Engineer: Which surface of the target, a glutaredoxin from Strongyloidea, does this 90-residue minibinder cover?
Target sequence: MVKSGDVVVFMKGTQQEPMCGFSRNVKLVLDFHNVKFNDYNVLEDAELREGIKVYSEWPTIPQVYVKGEFVGGCDIMVQMHKDGEISDFFDSKGIPNKYGEKK
Starting binder: SLNFPPGMTPAEKILVIQKSKAETYMRVLHRAKRKLENDPNMPKFDRKIIKRQAFVAIRDVRDIKREYFPDKYEDTLKILKRFRKFLKKQ

Modelled complex:
Amino acid sequence: MVKSGDVVVFMKGTQQEPMCGFSRNVKLVLDFHNVKFNDYNVLEDAELREGIKVYSEWPTIPQVYVKGEFVGGCDIMVQMHKDGEISDFFDSKGIPNKYGEKK
Amino acid sequence: SLNFPPGMTPAEKILVIQKSKAETYMRVLHRAKRKLENDPNMPKFDRKIIKRQAFVAIRDVRDIKREYFPDKYEDTLKILKRFRKFLKKQ
Repeated sequence: MVKSGDVVVFMKGTQQEPMCGFSRNVKLVLDFHNVKFNDYNVLEDAELREGIKVYSEWPTIPQVYVKGEFVGGCDIMVQMHKDGEISDFFDSKGIPNKYGEKK
Repeated sequence: SLNFPPGMTPAEKILVIQKSKAETYMRVLHRAKRKLENDPNMPKFDRKIIKRQAFVAIRDVRDIKREYFPDKYEDTLKILKRFRKFLKKQ
């Protein structure tokens, strides 16, 4: 699941209907930058919800993975957004984004 | 979800959850230290991500211990200070 696409988000709800504020904020950051992502709703699967915390060794939801590597949750994505680092980060991973350098 | 023995009170369940969170964050800190020490040629953004993860872990461990485990709070602050000092050098 973490490698199902370039950007994968494990969240409460879906990107169409986020069901907690932290998950909504991650969606909003990614949408602001036009970053496409695959989402997995942990509320539909209790084994997934606990398993992804063990897999990442990160104790909270949401969780963002880029190129199969855990990046962070709401706090880290929001921090990067406020610091203006989102575009440069996704550029460094070769992932299309709204404010990224010419491909 | 965490498994709770029958008869556990809501207050006791909260402490188990918070203790588990703090323990996981401490593993984040130890792993961050190992990665930063073992890969001096780590790409710049990867290093920044690991440091951001570690500082979130420091804050959250501090807050968990302050609120739910006050008897252990001062000892925890000493440990977190060492991690913070290490991270600022990276």

Analyst: The binder's first helix lies against a target loop carrying Trp58 and Pro59. Its second helix crosses target Phe70, Val71, Ile76, Met80 and Phe89, a hydrophobic patch bordered by Asp75, Asp83, Glu85, Asp88 and Lys93. Every structure and outcome here is computed, not measured.

Engineer: Binder Arg52 rests on target Ile76 and Met80 and forms salt bridges with Asp83 and Glu85. What's the effect of R52T on binding?

Analyst: Strongly negative, in the prediction. Threonine keeps only Ile76, and nearby contacts shift. It probably lacks the length and charge to cross the hydrophobic patch and pair with the acids beyond.

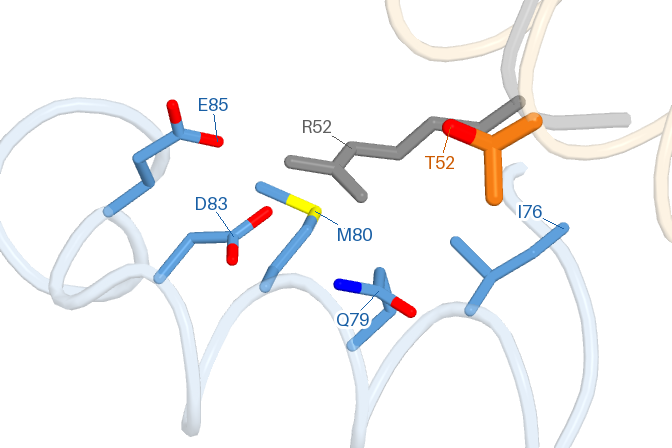
R52T near target Ile76, Met80, Asp83 and Glu85, with the old side chain gray, the new one orange and target residues blue. Here and below, any dashes link polar atoms that lie close in one sampled model; the text counts only contacts that most of the models share.

Engineer: Binder Phe45 lies against target Asp88 and Phe89. What happens to affinity with F45E?

Analyst: Predicted affinity holds about steady, so the starting sequence remains the working design. Glutamate keeps those contacts and adds target Ser92, perhaps offsetting the cost of a negative charge beside Asp88.

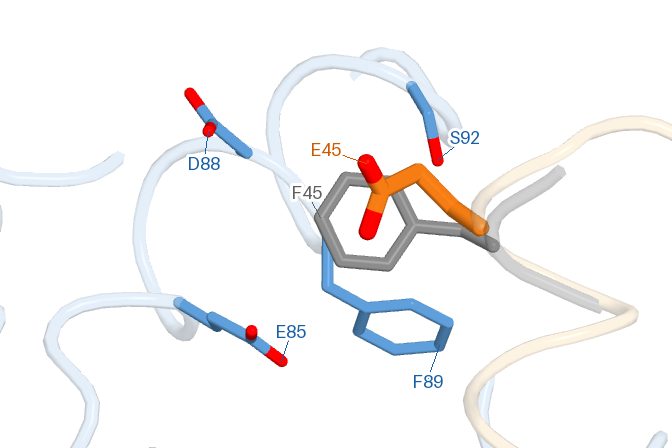
F45E beside target Asp88, Phe89 and Ser92.

Engineer: Now F45E comes with S20D and F55R, at binder positions with no stable target contact. How does this variant rank?

Analyst: Above the start in predicted binding, and all three substitutions enter the working design. Glu45 sits as it did alone, while Asp20 and Arg55 make no lasting contact. Since F45E alone is neutral, the others or the combination presumably matter, but the contacts don't show how.

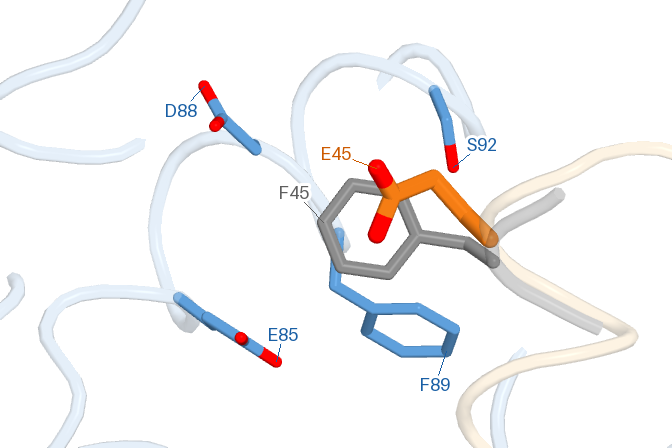
F45E with target Glu85, Asp88, Phe89 and Ser92.

Engineer: Binder Val28 leans on target Trp58. What does V28G do?

Analyst: It greatly weakens predicted binding, and no reliable bound arrangement emerges. Glycine likely leaves the tryptophan ring less covered and loosens the first helix.

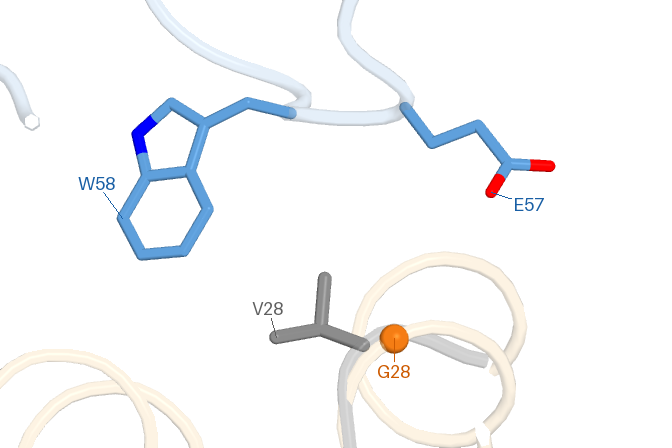
V28G overlaid on the earlier pose, near target Glu57 and Trp58.

Engineer: Binder Tyr25 contacts target Trp58 and Pro59, Lys48 grazes target Glu85, and Arg59 pairs with target Asp75. What's the effect of Y25F, K48Y and R59I together?

Analyst: Very negative, as modelled, with the binder's placement uncertain. Losing the Asp75 salt bridge is a plausible cause, but it can't be separated from losing the tyrosine hydroxyl or the lysine's charge.

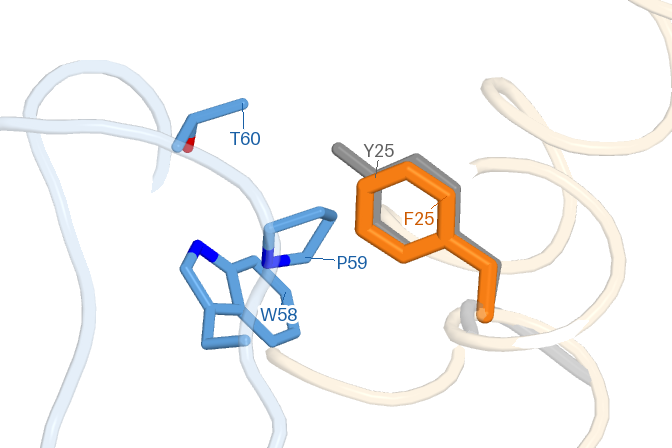
Y25F superimposed on the earlier pose, beside target Trp58, Pro59 and Thr60.

Engineer: Binder Arg31 forms a salt bridge with target Glu57 and a hydrogen bond to the backbone of Ser56. What happens to affinity with R31S?

Analyst: Predicted affinity rises, and Ser31 joins the working design. Serine has no steady target contact, so the contacts don't explain the gain. An exposed salt bridge may repay little of the cost of shedding water and immobilizing a long side chain.

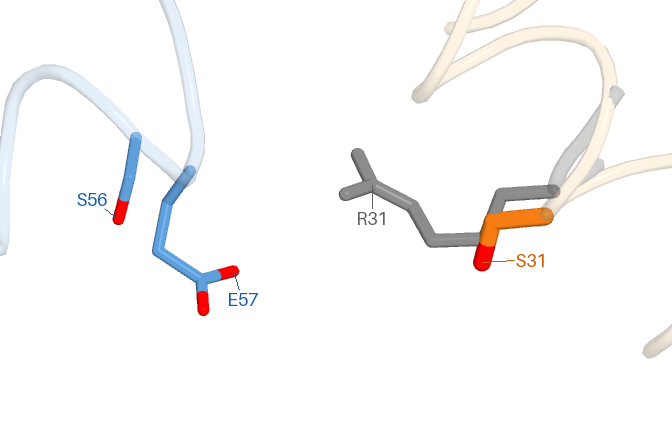
R31S near target Ser56 and Glu57.

Engineer: Binder Ile49 nestles against target Val71, Met80 and Phe89. Where does I49P rank?

Analyst: Far below the working design in predicted binding, with no dependable pose. Proline lacks a backbone NH, so it probably distorts the second helix while filling this hydrophobic spot poorly.

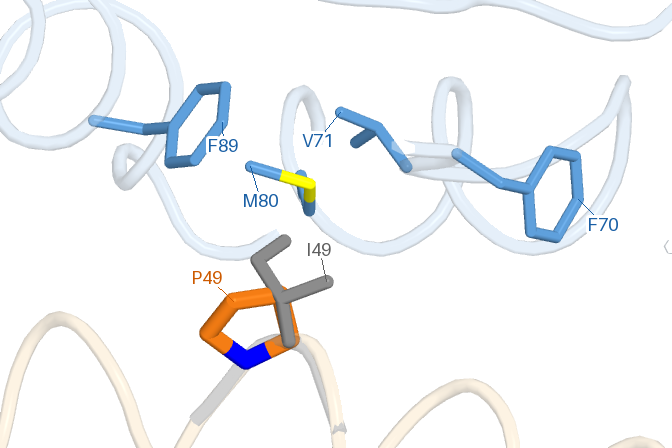
I49P laid onto the earlier pose, with target Val71, Met80 and Phe89.

Engineer: Binder Tyr25 and Val28 share target Trp58, and Arg59 pairs with target Asp75. What do Y25T, V28I and R59Q do?

Analyst: They sharply weaken predicted binding and leave the complex ill-defined. Threonine removes an aromatic ring, isoleucine adds bulk and glutamine removes a charge; any could contribute.

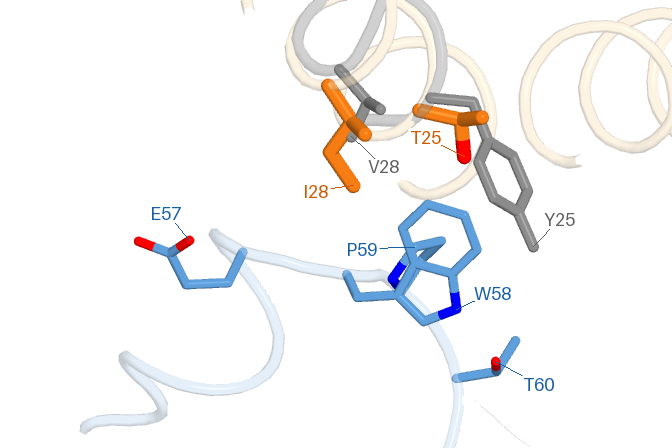
Y25T and V28I overlaid on the earlier pose, near target Trp58 and Pro59.

Engineer: Binder Thr24 touches target Trp58 and Pro59, Glu45 touches target Asp88, Phe89 and Ser92, and Asp46 pairs with target Lys93. What's the effect of T24P, E45R and D46Q?

Analyst: The predicted effect is severely negative, without a trustworthy pose. Arginine might seem suited to Asp88, but any benefit could be hidden by proline disrupting the first helix or by the missing charge opposite Lys93.

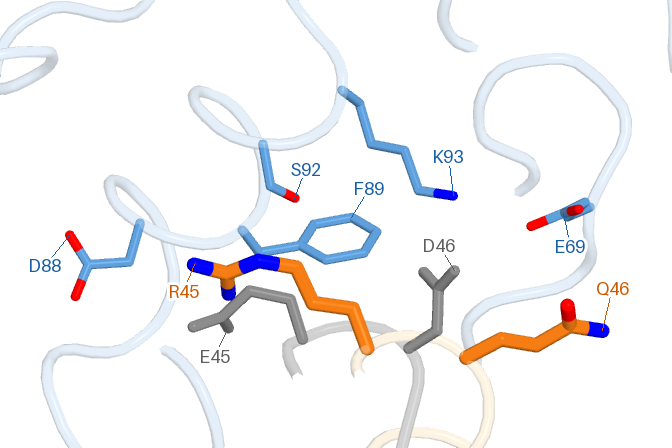
E45R and D46Q near target Asp88, Phe89, Ser92 and Lys93.

Engineer: What happens to affinity with T24F, D46Y and R52K? The original residues meet the target's Trp58 loop, Lys93, and the Asp83 and Glu85 pair, respectively.

Analyst: Computed affinity falls steeply, and the binder has no clear placement. Phenylalanine may crowd the loop, tyrosine gives up the negative charge, and lysine lacks arginine's broad hydrogen-bonding end. Their shares are unknown.

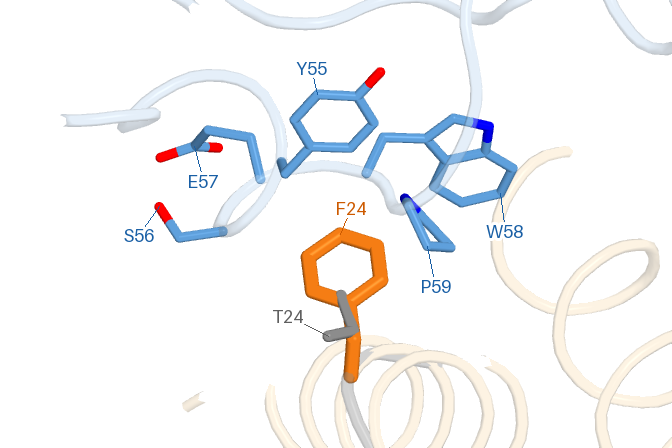
T24F on the earlier pose, beside target Glu57, Trp58 and Pro59.

Engineer: At those same positions, with the same original partners, how does T24Y, D46Q and R52Q rank?

Analyst: Far below the working design in the prediction, again without a credible pose. A large ring meets the loop while both glutamines give up salt bridges, so either crowding or lost charge could be responsible.

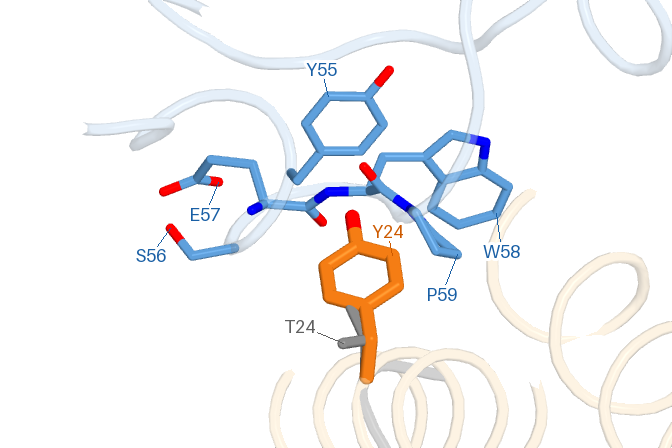
T24Y on the earlier pose, beside target Glu57, Trp58 and Pro59.

Engineer: Binder Tyr25 covers target Trp58 and Pro59, Ile49 meets target Val71, Met80 and Phe89, and Arg59 reaches target Asp75. What do Y25L, I49L and R59N do?

Analyst: They weaken predicted binding considerably. Leu25 keeps its partners, but Leu49 loses Met80 and Asn59 has no stable contact. Binder Arg52 gains target Gln79, while binder Thr24 loses Trp58 and Gln53 loses Trp58 and Phe70. Together these suggest a poorer fit, with no single culprit established.

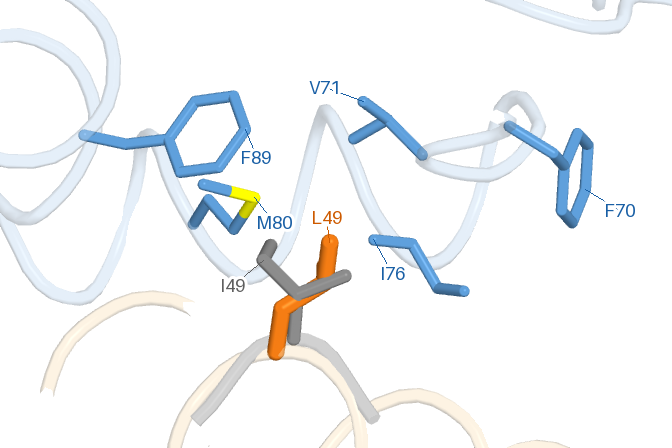
I49L among target Val71, Ile76, Met80 and Phe89.

Engineer: Binder Lys21 rests on target Pro59, Arg52 pairs with target Asp83 and Glu85, and Arg59 with target Asp75. What's the effect of K21A, R52E and R59V?

Analyst: Heavily negative by prediction, with no convincing complex. Glu52 would face acids that repel it, though the shortened side chain at 21 and the lost charge at 59 may also matter.

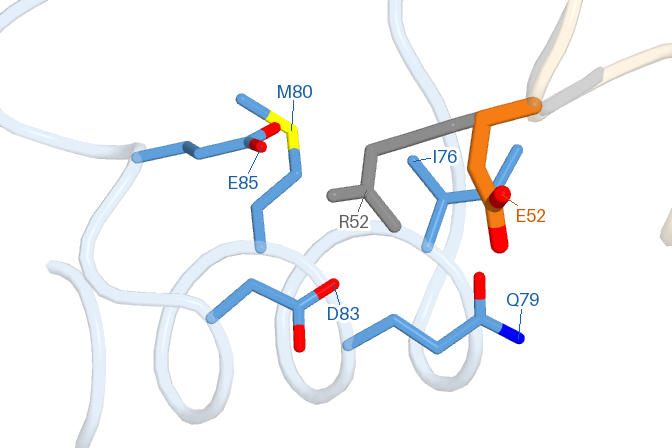
R52E overlaid on the earlier pose, near target Met80, Asp83 and Glu85.

Engineer: Binder Glu67, farther along the second helix, has no steady target contact. What happens to affinity with E67R?

Analyst: Predicted affinity drops a long way. Arginine makes no steady contact either, so the interface offers no explanation. The reversal might unsettle an already lysine- and arginine-rich binder.

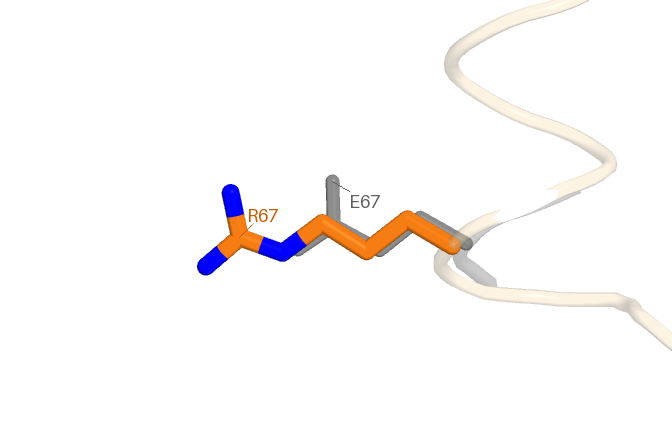
E67R, with no target residue close enough to draw.

Engineer: Binder Lys21 lies along target Pro59. How does K21I rank by itself?

Analyst: Far below the working design in modelled binding, with the pose unresolved. Lysine's flexible carbon chain can rest on proline while its charged tip stays in water; branched isoleucine may not fit that way.

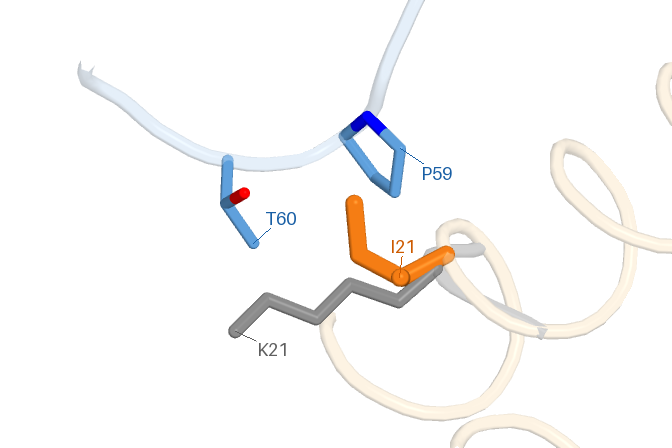
K21I superimposed on the earlier pose, near target Pro59 and Thr60.

Engineer: Binder Lys21 and Tyr25 both touch target Pro59, and Asp46 pairs with target Lys93. What do K21R, Y25W and D46E do?

Analyst: They greatly weaken predicted binding, leaving no reliable pose. Each keeps its chemical class but grows, which suggests that size matters at one or more of these positions.

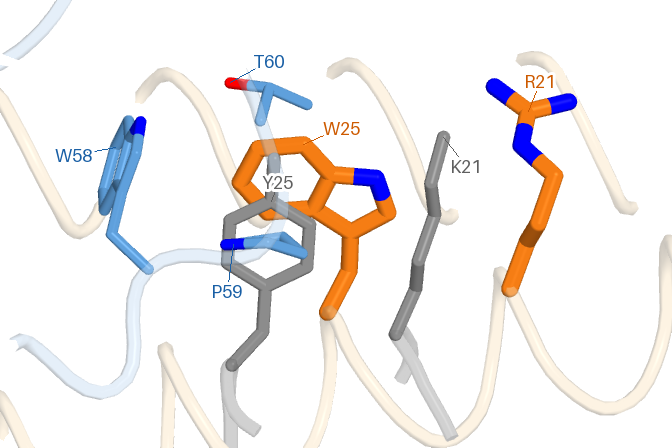
Y25W and K21R beside target Trp58, Pro59 and Thr60.

Engineer: What's the effect of D46P alone, replacing the partner of target Lys93?

Analyst: Strongly negative in the computation, and the binder's position is uncertain. Proline removes the salt bridge and constrains the backbone; either could account for it.

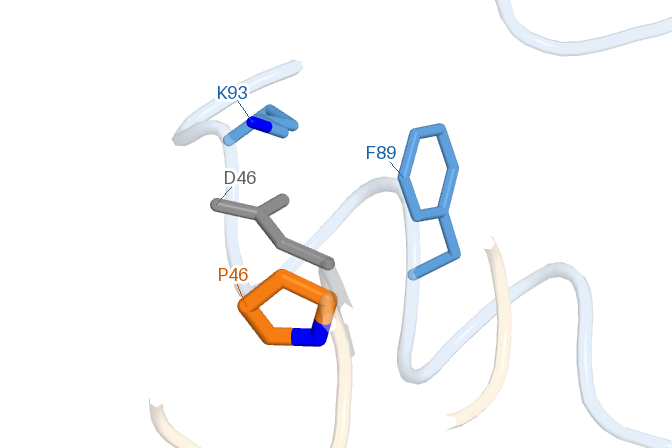
D46P laid onto the earlier pose, near target Phe89 and Lys93.

Engineer: Binder Gln53 touches target Trp58, Phe70 and Ile76 and hydrogen-bonds to the backbone of Phe70 and Val71. Glu45 sits by target Asp88, and Arg52 pairs with target Asp83 and Glu85. What happens to affinity with E45D, R52E and Q53M?

Analyst: Predicted affinity falls sharply, with no well-defined complex. Methionine cannot replace the amide's hydrogen bonds, Glu52 would face like charges, and Asp45 has less reach. None is isolated here.

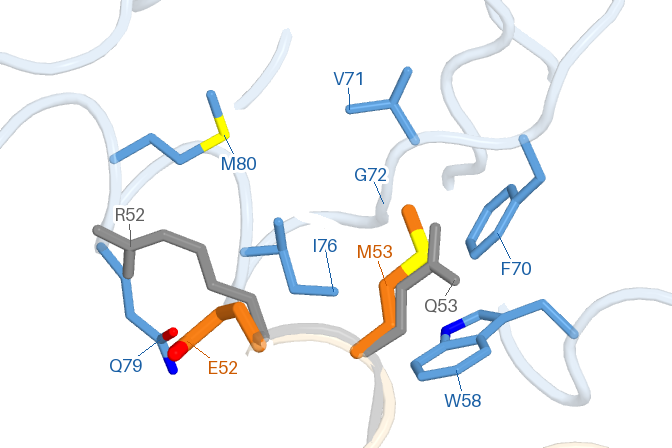
Q53M and R52E on the earlier pose, near target Trp58, Phe70, Val71, Ile76 and Met80.

Engineer: Which design comes out best overall?

Analyst: The one carrying S20D, R31S, F45E and F55R. Its predicted binding is far better than the start's, and its modelled interface is confident.
Final binder: SLNFPPGMTPAEKILVIQKDKAETYMRVLHSAKRKLENDPNMPKEDRKIIKRQARVAIRDVRDIKREYFPDKYEDTLKILKRFRKFLKKQ

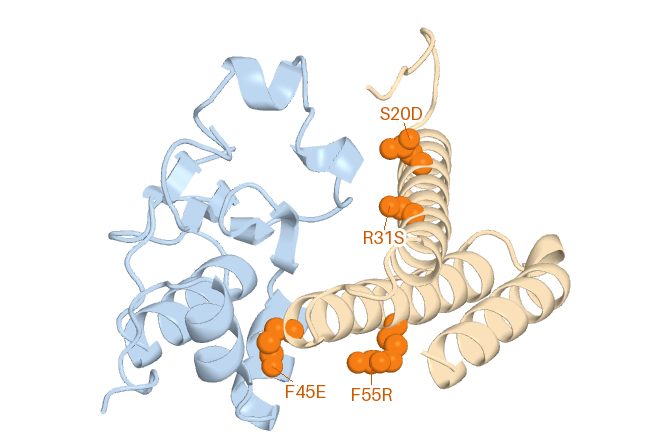
The final complex, with the target pale blue, the binder pale orange and side chains that differ from the start as orange spheres.

Engineer: What does this target want from a binder?

Analyst: The predictions favor close packing around the target's Trp58 and Pro59, supplied by binder Lys21, Thr24, Tyr25 and Val28, with Val56 also meeting Trp58. On the neighboring patch, they favor branched, hydrophobic Ile49, the backbone-bonding amide of Gln53, and long, positive Arg52 reaching target Asp83 and Glu85. Binder Asp46 and Arg59 supply opposite charges for target Lys93 and Asp75. Single substitutions support positions 21, 28, 46, 49 and 52; the case for the others rests on contacts or combined changes.

Position 45 accepts phenylalanine or glutamate, and 31 does better with small serine than with arginine. The predictions disfavor proline or glycine at the helical contacts tested, shortening Arg52, and probably extra bulk against the Trp58 loop. They also favor keeping binder Glu67, although it has no steady contact with the target.